Scientist: The target is an acyl-CoA thioesterase from Muriicola: MRFEMIKQVEQADLDELQHVNNVRYVQWIQDISRAHWESIAPEEIRKTAIWVVRQHLIQYRNAAKLGDTLRMQTYIKKSEGAISTRVVEMEDLSSGKPIVRSETEWCLLDSHTYRPMRISEEIRAVFIPKTET

The starting antibody Fv, numbered sequentially along each chain, is: VH: DVQLQESGPSLVKPSQTLSLTCSVTGDSMIGLDLSWIRKFPGNRLEYMGYVAGDGESGYNPSLKSRISITRDTSKNQYYLDLNSVTTEDTATYYCANFTSEYWGQGTLVTVSA VL: DIVLTQSPATLSVTPGNSVSLSCRASQSISSGLHWYQQKSHESPRLLIKYASQSLSGIPSRFSGSGSGTDFTLSINSVETEDFGMYFCQQTKRALFTFGGGTKLEIK

Predicted structure:
């Protein structure tokens, strides 16, 4: 299930070269990941699940500059064991060029024990589009 | 692929609120970035505003505080409310995705006493 | 606020001839400009994206050029089904405003 949102680049996002700071993209990857999870996960599931990042793999393909509008999209590529692999893609709407593509491994923790736990079918179903109804 | 369809009343009286719904189906998108656009009888298009997948919105200054664009993620529906309408708000109203490759069929709304 | 100015407002042409439609932006929008065709009682149809990128299913007689502030839609050898309204739209900054349109009509 895909989720998207925009980011309009502001001065506070820039480095000395007047390009978006590379660390800022990591913040945006986390922001869209949280927004997606919160938009689709039932409240009961959100209360018992904690997600922590294990790994980011980030490709910086083109720079974004002041005033650019970025379209960000995300989806779950796969889920295995305790790990959910999330893709984030960022596109510049003034050129159609890719800006960033990332794959982030999110590890599911139990909210009470803080230990990794297997992604249940109930949690997996949150990300899978319903094909009937 | 994504399918968009507008729905709502075809006739609204002056001073009332025009309320339209855009229903999104296909491709299993849940957080679509969506625009509302209208075409006036003189064939002019006006970009009215948007709501992003996370609920952030932006509005055309010409519509000032009369416009509200919202969404219901659980229904995959998007809403346009335009307050205090006049006959100059008579137009065909469209919803479209941000890249504007997908448009609804449009719905004509007439504002008349 | 980015204003798009389209010219001419109306363009009369005999089928078979070629035409160019102009769109000028009030500030640089790089290549963030889309061209649409709209016929009566239809939704707008995207013809060209990002100033010059062609789309599957759009006749090759449609092409776009320009960057920055000056943009052109070219229609080589106009056909009778091409008559209607043409709009440009900027995509550099939300809100994604439209030009005033050019009406292409039979001479």
């Amino acid at each position: 299930m895909r989720f998207e949102m925009i980011k309009q680049v502001e001065q506070a996002d820039l480095d000395e070269l007047q390009h978006v700071n590379n660390v800022r993209y990591v913040q945006w990857i986390q922001d869209i990941s949280r927004a997606h999870w919160e938009s689709i996960a039932p409240e009961e599931i959100r209360k018992t699940a904690i997600w922590v990042v294990r790994q980011h793999l980030i490709q910086y393909r083109n720079a974004a500059k002041l005033g650019d509008t970025l379209r960000m999209q995300t989806y779950i590529k796969k889920s295995e064991g305790a790990i959910s692999t999330r893709v984030v893609e960022m596109e510049d709407l003034s050129s159609g060029k890719p800006i960033v593509r990332s794959e982030t491994e999110w590890c599911l923790l139990d909210s009470h024990t803080y230990r990794p736990m297997r992604i249940s079918e109930e949690i997996r179903a949150v990300f899978i589009p319903k094909t009937e109804t | 692929d994504v399918q968009l369809q507008e729905s709502g009343p075809s006739l609204v009286k002056p001073s009332q609120t025009l309320s339209l719904t855009c229903s999104v189906t296909g491709d299993s998108m849940i957080g679509l970035d969506l625009s509302w656009i209208r075409k006036f009888p003189g064939n002019r298009l006006e970009y009215m505003g948007y709501v992003a997948g996370d609920g952030e919105s932006g509005y055309n200054p010409s519509l000032k505080s009369r416009i509200s664009i919202t969404r219901d993620t659980s229904k995959n529906q998007y809403y346009l409310d335009l307050n205090s309408v006049t006959t100059e708000d008579t137009a065909t109203y469209y919803c479209a995705n941000f890249t504007s490759e997908y448009w609804g069929q449009g719905t004509l709304v007439t504002v008349s006493a | 606020d980015i204003v798009l100015t389209q010219s001419p407002a109306t363009l009369s042409v005999t089928p078979g001839n070629s035409v160019s439609l102009s769109c000028r932006a009030s500030q640089s929008i790089s290549s963030g400009l889309h061209w649409y065709q709209q016929k009566s009682h239809e939704s707008p149809r995207l013809l060209i994206k990002y100033a010059s990128q062609s789309l599957s299913g759009i006749p090759s007689r449609f092409s776009g050029s320009g960057s920055g502030t000056d943009f052109t839609l070219s229609i080589n050898s106009v056909e009778t089904e091409d008559f209607g309204m043409y709009f440009c739209q900027q995509t550099k900054r939300a809100l994604f405003t439209f030009g005033g349109g050019t009406k292409l009509e039979i001479k």

Colleague: Every structure and every change in binding here is a computed prediction, not a measurement.

Scientist: What happens with heavy-chain Gly31 to Asn and Gly53 to Asn?

Colleague: Computed binding goes down sharply. These glycines, in CDR-H1 and CDR-H2, both hydrogen-bond backbone to backbone with target Glu4. The variant has no reliable placement, perhaps because such close approaches leave little room for side chains.

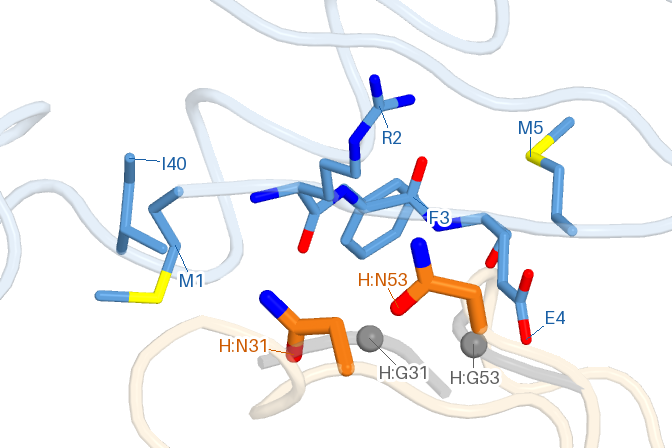
Heavy-chain Gly31 to Asn and Gly53 to Asn near target Glu4, with old side chains gray, new ones orange and target residues blue. Each close-up shows one of several predicted models, with close polar atoms joined by dashes; the description keeps to bonds found in a majority of the models.

Scientist: And heavy-chain Ile30 to Arg with Thr99 to Leu?

Colleague: Computed binding goes up, making this the current lead. In CDR-H1, Arg30 keeps isoleucine's packing on target Met1 and its backbone bond to target Arg2, but loses target Ile40. In CDR-H3, Thr99 only grazes target Arg71 and Leu93, whereas Leu99 rests against Leu93. Heavy-chain Ala52 also gains contact with target Met5. The added hydrophobic packing may help, though neither substitution is tested alone.

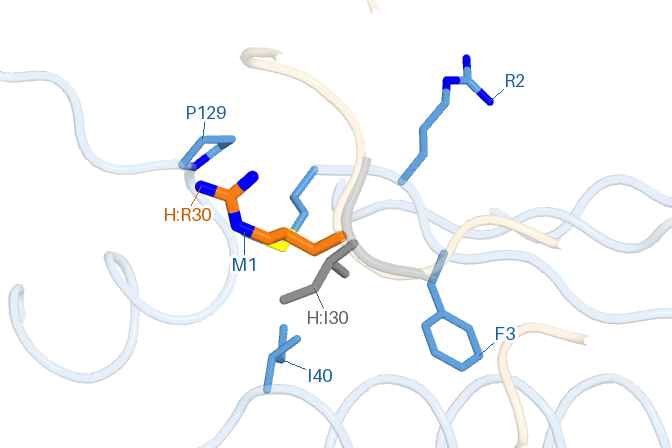
Heavy-chain Ile30 to Arg beside target Met1, Arg2 and Ile40.

Scientist: From that lead, what about heavy-chain Gly53 to Asp and Asp54 to Glu?

Colleague: They send computed binding far down. In the lead, Gly53 bonds to target Glu4 and Asp54 lies against target Met5. The variant's position is uncertain, but extra bulk and negative charge near a target glutamate could be unfavorable.

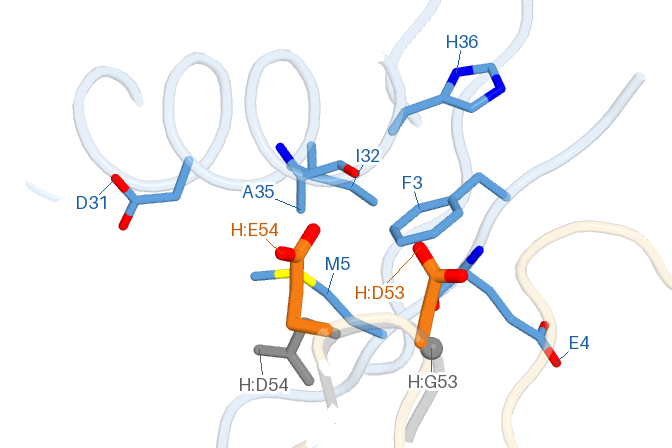
Heavy-chain Gly53 to Asp and Asp54 to Glu near target Glu4 and Met5.

Scientist: How about heavy-chain Gly53 to Glu with light-chain Ala94 to Pro?

Colleague: Computed binding goes down. The antibody sits differently, with Glu53 forming a salt bridge to target Arg54 in place of glycine's bond to Glu4. In CDR-L3, Ala94 has a backbone hydrogen bond to target Gln8, while proline, which lacks an amide hydrogen, finds no lasting partner. The new salt bridge apparently fails to compensate.

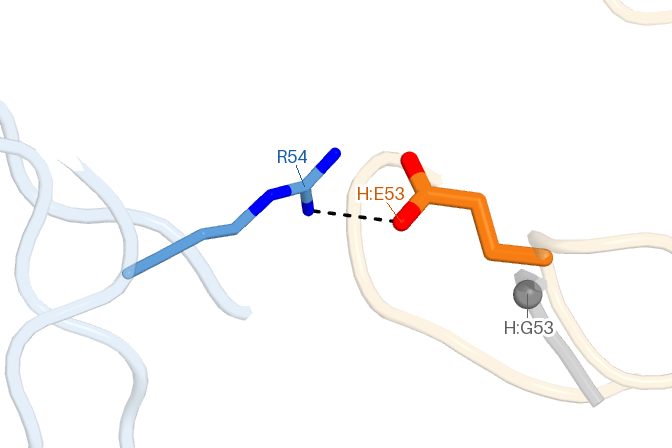
Heavy-chain Gly53 to Glu with target Arg54, the old binder overlaid on the new pose.

Scientist: Suppose heavy-chain Phe98 to Tyr comes with light-chain Ser30 to Glu and Arg93 to Gly?

Colleague: Computed binding goes down a long way. Phe98 in CDR-H3 contacts target Ile6, Ser30 in CDR-L1 brushes target Ser94, and Arg93 in CDR-L3 skims target Gln8, Gly67 and Thr69. With no dependable structure for the variant, these contacts do not explain the loss.

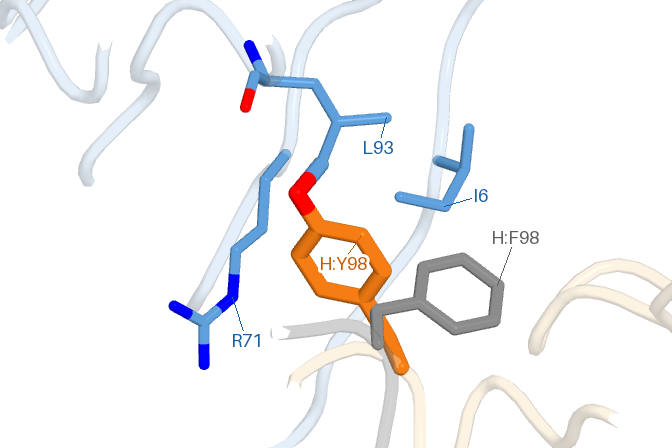
Heavy-chain Phe98 to Tyr among target Ile6, Arg71 and Leu93.

Scientist: What does heavy-chain Met29 to Tyr do alongside light-chain Gly32 to Ser?

Colleague: The pair takes computed binding steeply down. Met29 lies along target Arg2 and Glu4, and Gly32 in CDR-L1 bonds backbone to backbone with target Ser94. No clear arrangement emerges afterward. Either a rigid ring replacing flexible methionine or a side chain added at the glycine could cause crowding.

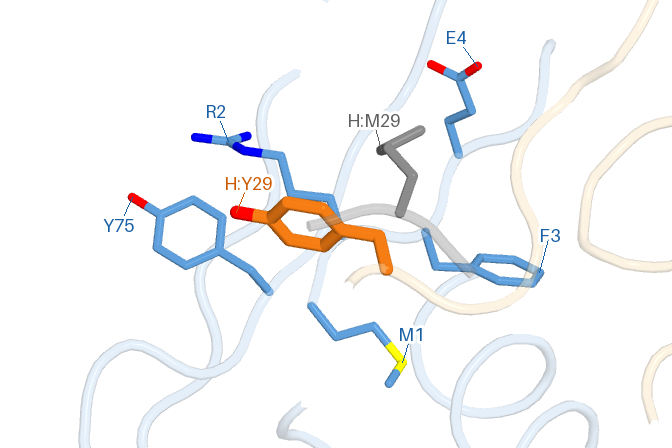
Heavy-chain Met29 to Tyr near target Arg2 and Glu4.

Scientist: This step combines heavy-chain Met29 to Ser and Asp54 to Tyr with light-chain Lys92 to Gln and Arg93 to Tyr. What follows?

Colleague: Computed binding goes down heavily. In the lead, Lys92 forms a salt bridge with target Asp68, makes a backbone bond to Thr69 and contacts Ser94, whereas Arg93 is peripheral. Neutral glutamine cannot keep that charge pair, and the heavy-chain substitutions may disturb packing on target Arg2, Glu4 and Met5. This is inference, since the variant cannot be placed reliably.

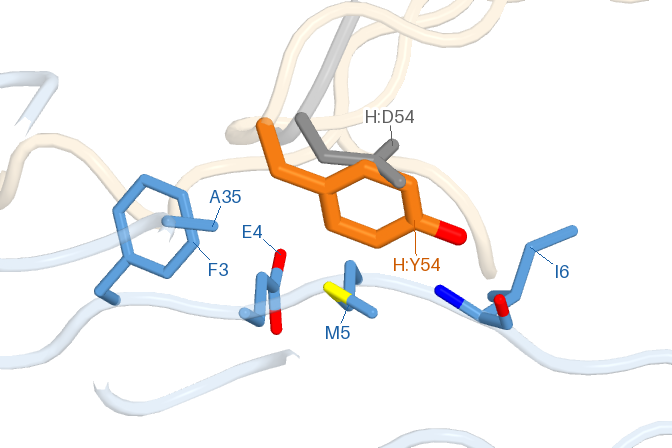
Heavy-chain Asp54 to Tyr near target Met5 and Ala35.

Scientist: And heavy-chain Asp27 to Ser and Ser28 to Asn, with light-chain Ser30 to Gly and Gly32 to Arg?

Colleague: Computed binding goes far down. Asp27 only brushes target Thr131, Ser28 skims target Met1, Arg2 and Pro129, and Ser30 grazes target Ser94. The new complex is poorly defined, but bulky arginine is a plausible cause, as it replaces the glycine bonded to the Ser94 backbone.

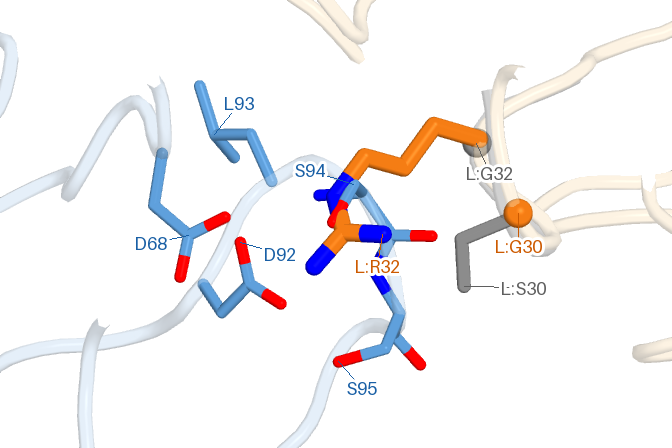
Light-chain Gly32 to Arg and Ser30 to Gly near target Asp92 and Ser94.

Scientist: What about heavy-chain Gly53 to His and light-chain Gly32 to His?

Colleague: Down goes computed binding, by a wide margin. Rings replace glycines that bond to the backbones of target Glu4 and Ser94, possibly obstructing both chains at once. No trustworthy placement results.

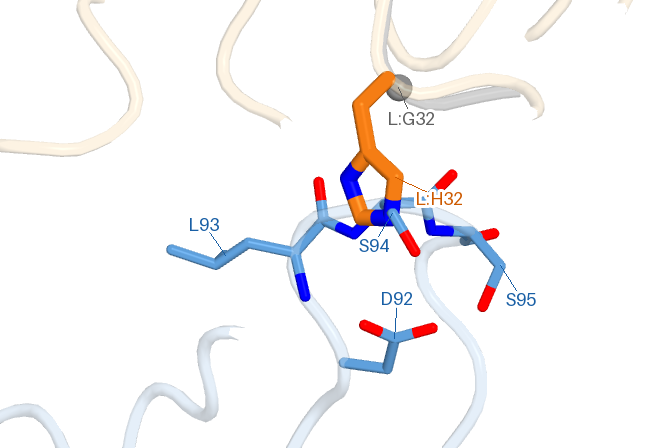
Light-chain Gly32 to His near target Leu93, Ser94 and Ser95.

Scientist: How do heavy-chain Asp33 to Thr and Gly53 to Asn fare?

Colleague: Computed binding goes down greatly. Thr33 keeps the backbone bond to target Glu4, replaces aspartate's like-charge approach with a hydrogen bond, and packs against target Ile6 instead of Glu4 and Met5. Asn53 meets target Phe3 and bonds to the Glu4 backbone, and heavy-chain Phe98 gains target Leu93. However, glycine's backbone-to-backbone bond is gone, and heavy-chain Met29, Tyr50 and Ala52 lose their packing on target Glu4, Ile6 and Met5, respectively. The local gains seem to cost the surrounding fit.

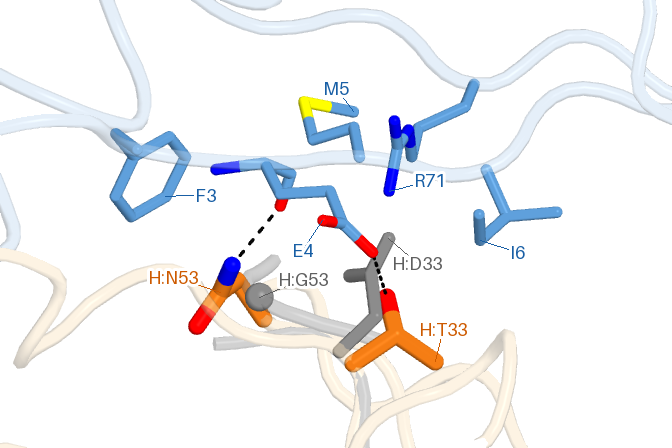
Heavy-chain Asp33 to Thr and Gly53 to Asn beside target Phe3, Glu4 and Ile6.

Scientist: And heavy-chain Gly53 to Arg with light-chain Tyr50 to His?

Colleague: That drives computed binding far down. Tyr50 in CDR-L2 hydrogen-bonds to target Glu91 and covers Leu93 through Gly96. The variant docks differently: His50 bonds to target Gln8 and Thr69, and Arg53 reaches the backbone of target Leu93 instead of Glu4. The broad tyrosine and compact glycine may both help set the original orientation.

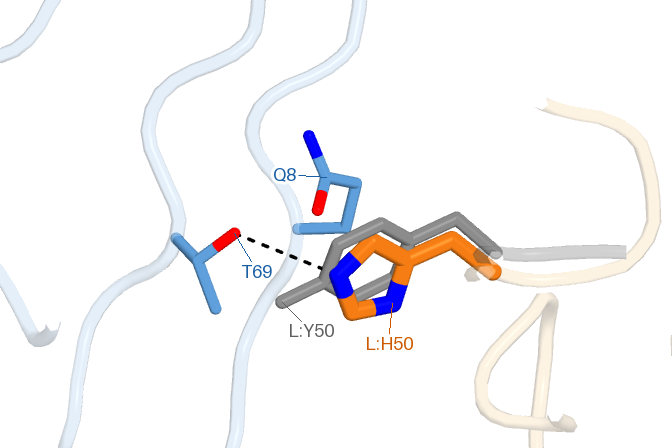
Light-chain Tyr50 to His with target Gln8 and Thr69, the old binder overlaid on the new pose.

Scientist: What comes of heavy-chain Gly31 to Asp, Leu32 to Thr and Gly53 to Ala?

Colleague: Computed binding goes down severely. Leu32 only grazes target Glu4, but both glycines bond to its backbone. The variant has no settled position. Aspartate may repel Glu4, and even alanine's methyl might crowd it.

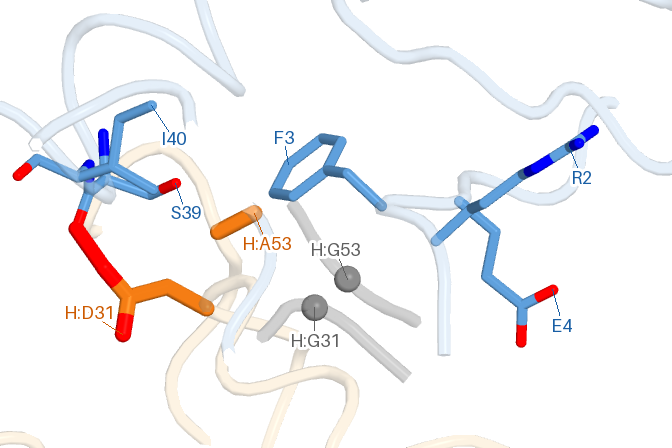
Heavy-chain Gly31 to Asp and Gly53 to Ala near target Phe3 and Glu4.

Scientist: What about heavy-chain Arg30 to His and Asp54 to Trp?

Colleague: Computed binding goes sharply down, so the design from the second step remains the current lead. There, Arg30 contacts target Met1 and bonds to the Arg2 backbone, while Asp54 meets target Met5. Tryptophan may be too large here, though the new structure is too uncertain to tell.

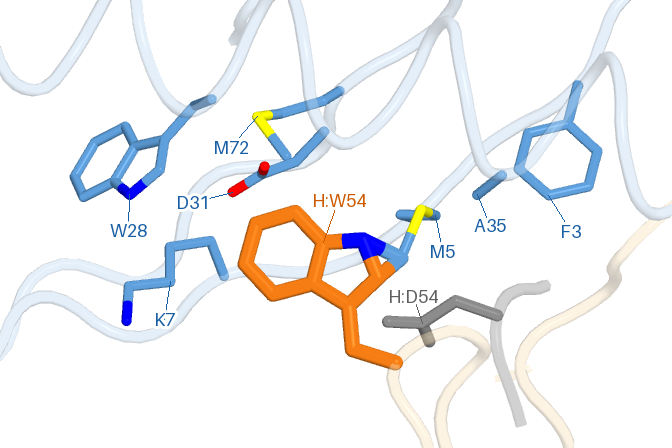
Heavy-chain Asp54 to Trp near target Met5, Lys7 and Trp28.

Scientist: Take heavy-chain Leu32 to Ala, Asp33 to Ala and Asp54 to Asn, plus light-chain Ser30 to Glu. What happens?

Colleague: Computed binding goes up, and all four enter the current lead. Ala33 loses target Met5 but keeps its backbone bond and packing with Glu4, without the opposing negative charge. Neutral Asn54 still contacts Met5, and Ala32 stays marginal. Glu30 turns a faint touch on target Ser94 into packing and a hydrogen bond, and forms a salt bridge with target Lys65, despite nearing target Asp68 and Asp92.

Elsewhere, heavy-chain Phe98 gains target Leu93, while heavy-chain Met29 and Arg30 lose their packing. Reduced repulsion near Glu4 is a reasonable explanation, but the contributions cannot be separated.

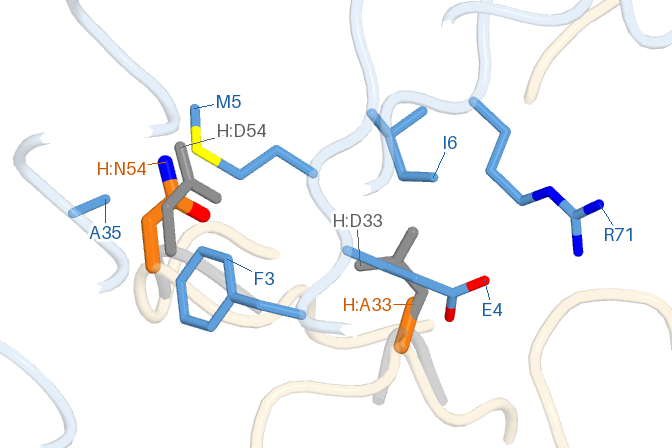
Heavy-chain Asp33 to Ala and Asp54 to Asn beside target Glu4 and Met5.

Scientist: On that lead, what do heavy-chain Phe98 to Tyr and light-chain Ile29 to Val and Arg93 to Gly do?

Colleague: They move computed binding up and are kept. Tyr98 preserves the ring's contacts with target Ile6 and Leu93. Val29, like isoleucine, only brushes target Ser94, and Gly93 is peripheral, like the arginine it replaces. Light-chain Ser31 gains a hydrogen bond to the Ser94 backbone, while heavy-chain Leu99 and light-chain Tyr50 and Thr91 lose packing on Leu93. These mixed changes do not clearly explain the gain.

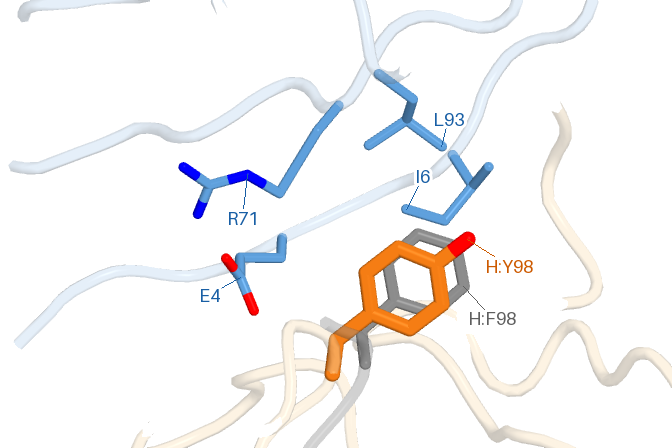
Heavy-chain Phe98 to Tyr among target Glu4, Ile6, Arg71 and Leu93.

Scientist: Which design is best overall?

Colleague: This last one, whose computed binding is far above the start: VH: DVQLQESGPSLVKPSQTLSLTCSVTGDSMRGAALSWIRKFPGNRLEYMGYVAGNGESGYNPSLKSRISITRDTSKNQYYLDLNSVTTEDTATYYCANYLSEYWGQGTLVTVSA VL: DIVLTQSPATLSVTPGNSVSLSCRASQSVESGLHWYQQKSHESPRLLIKYASQSLSGIPSRFSGSGSGTDFTLSINSVETEDFGMYFCQQTKGALFTFGGGTKLEIK

It carries heavy-chain Arg30, Ala32, Ala33, Asn54, Tyr98 and Leu99, with light-chain Val29, Glu30 and Gly93. That includes all three substitutions rejected in the fifth step, suggesting that their effect depends on the surrounding sequence.

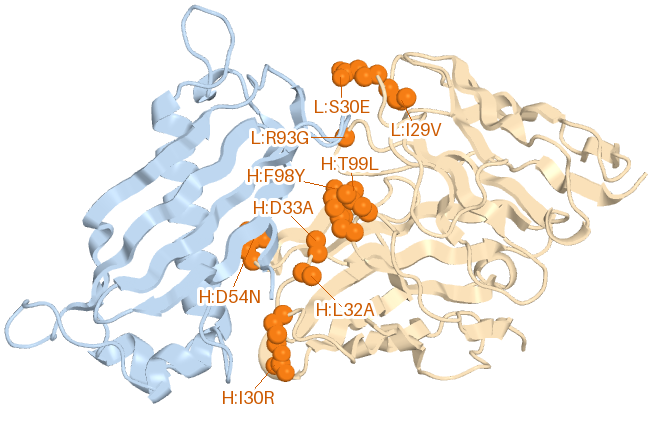
The whole final complex, target pale blue and binder pale orange, with side chains that differ from the start as orange spheres.

Scientist: So what does this target want from a binder?

Colleague: The predictions favor close backbone contact with two target segments. At target Glu4 through Ile6, they favor heavy-chain Gly31 and Gly53, compact neutral residues at heavy-chain 33 and 54, and aromatic rings at heavy-chain 50 and 98 against Ile6. Nearby, heavy-chain Leu99 supplies nonpolar packing on target Arg71. At target Leu93 through Gly96, they favor light-chain Gly32, hydrogen bonds from light-chain Glu30, Ser31 and Thr91, and the broad ring of light-chain Tyr50.

They argue against acids near target Glu4, large rings at heavy-chain 54, and side chains at those three glycines. Every step replacing one of these glycines lowers computed binding, although each also changes something else.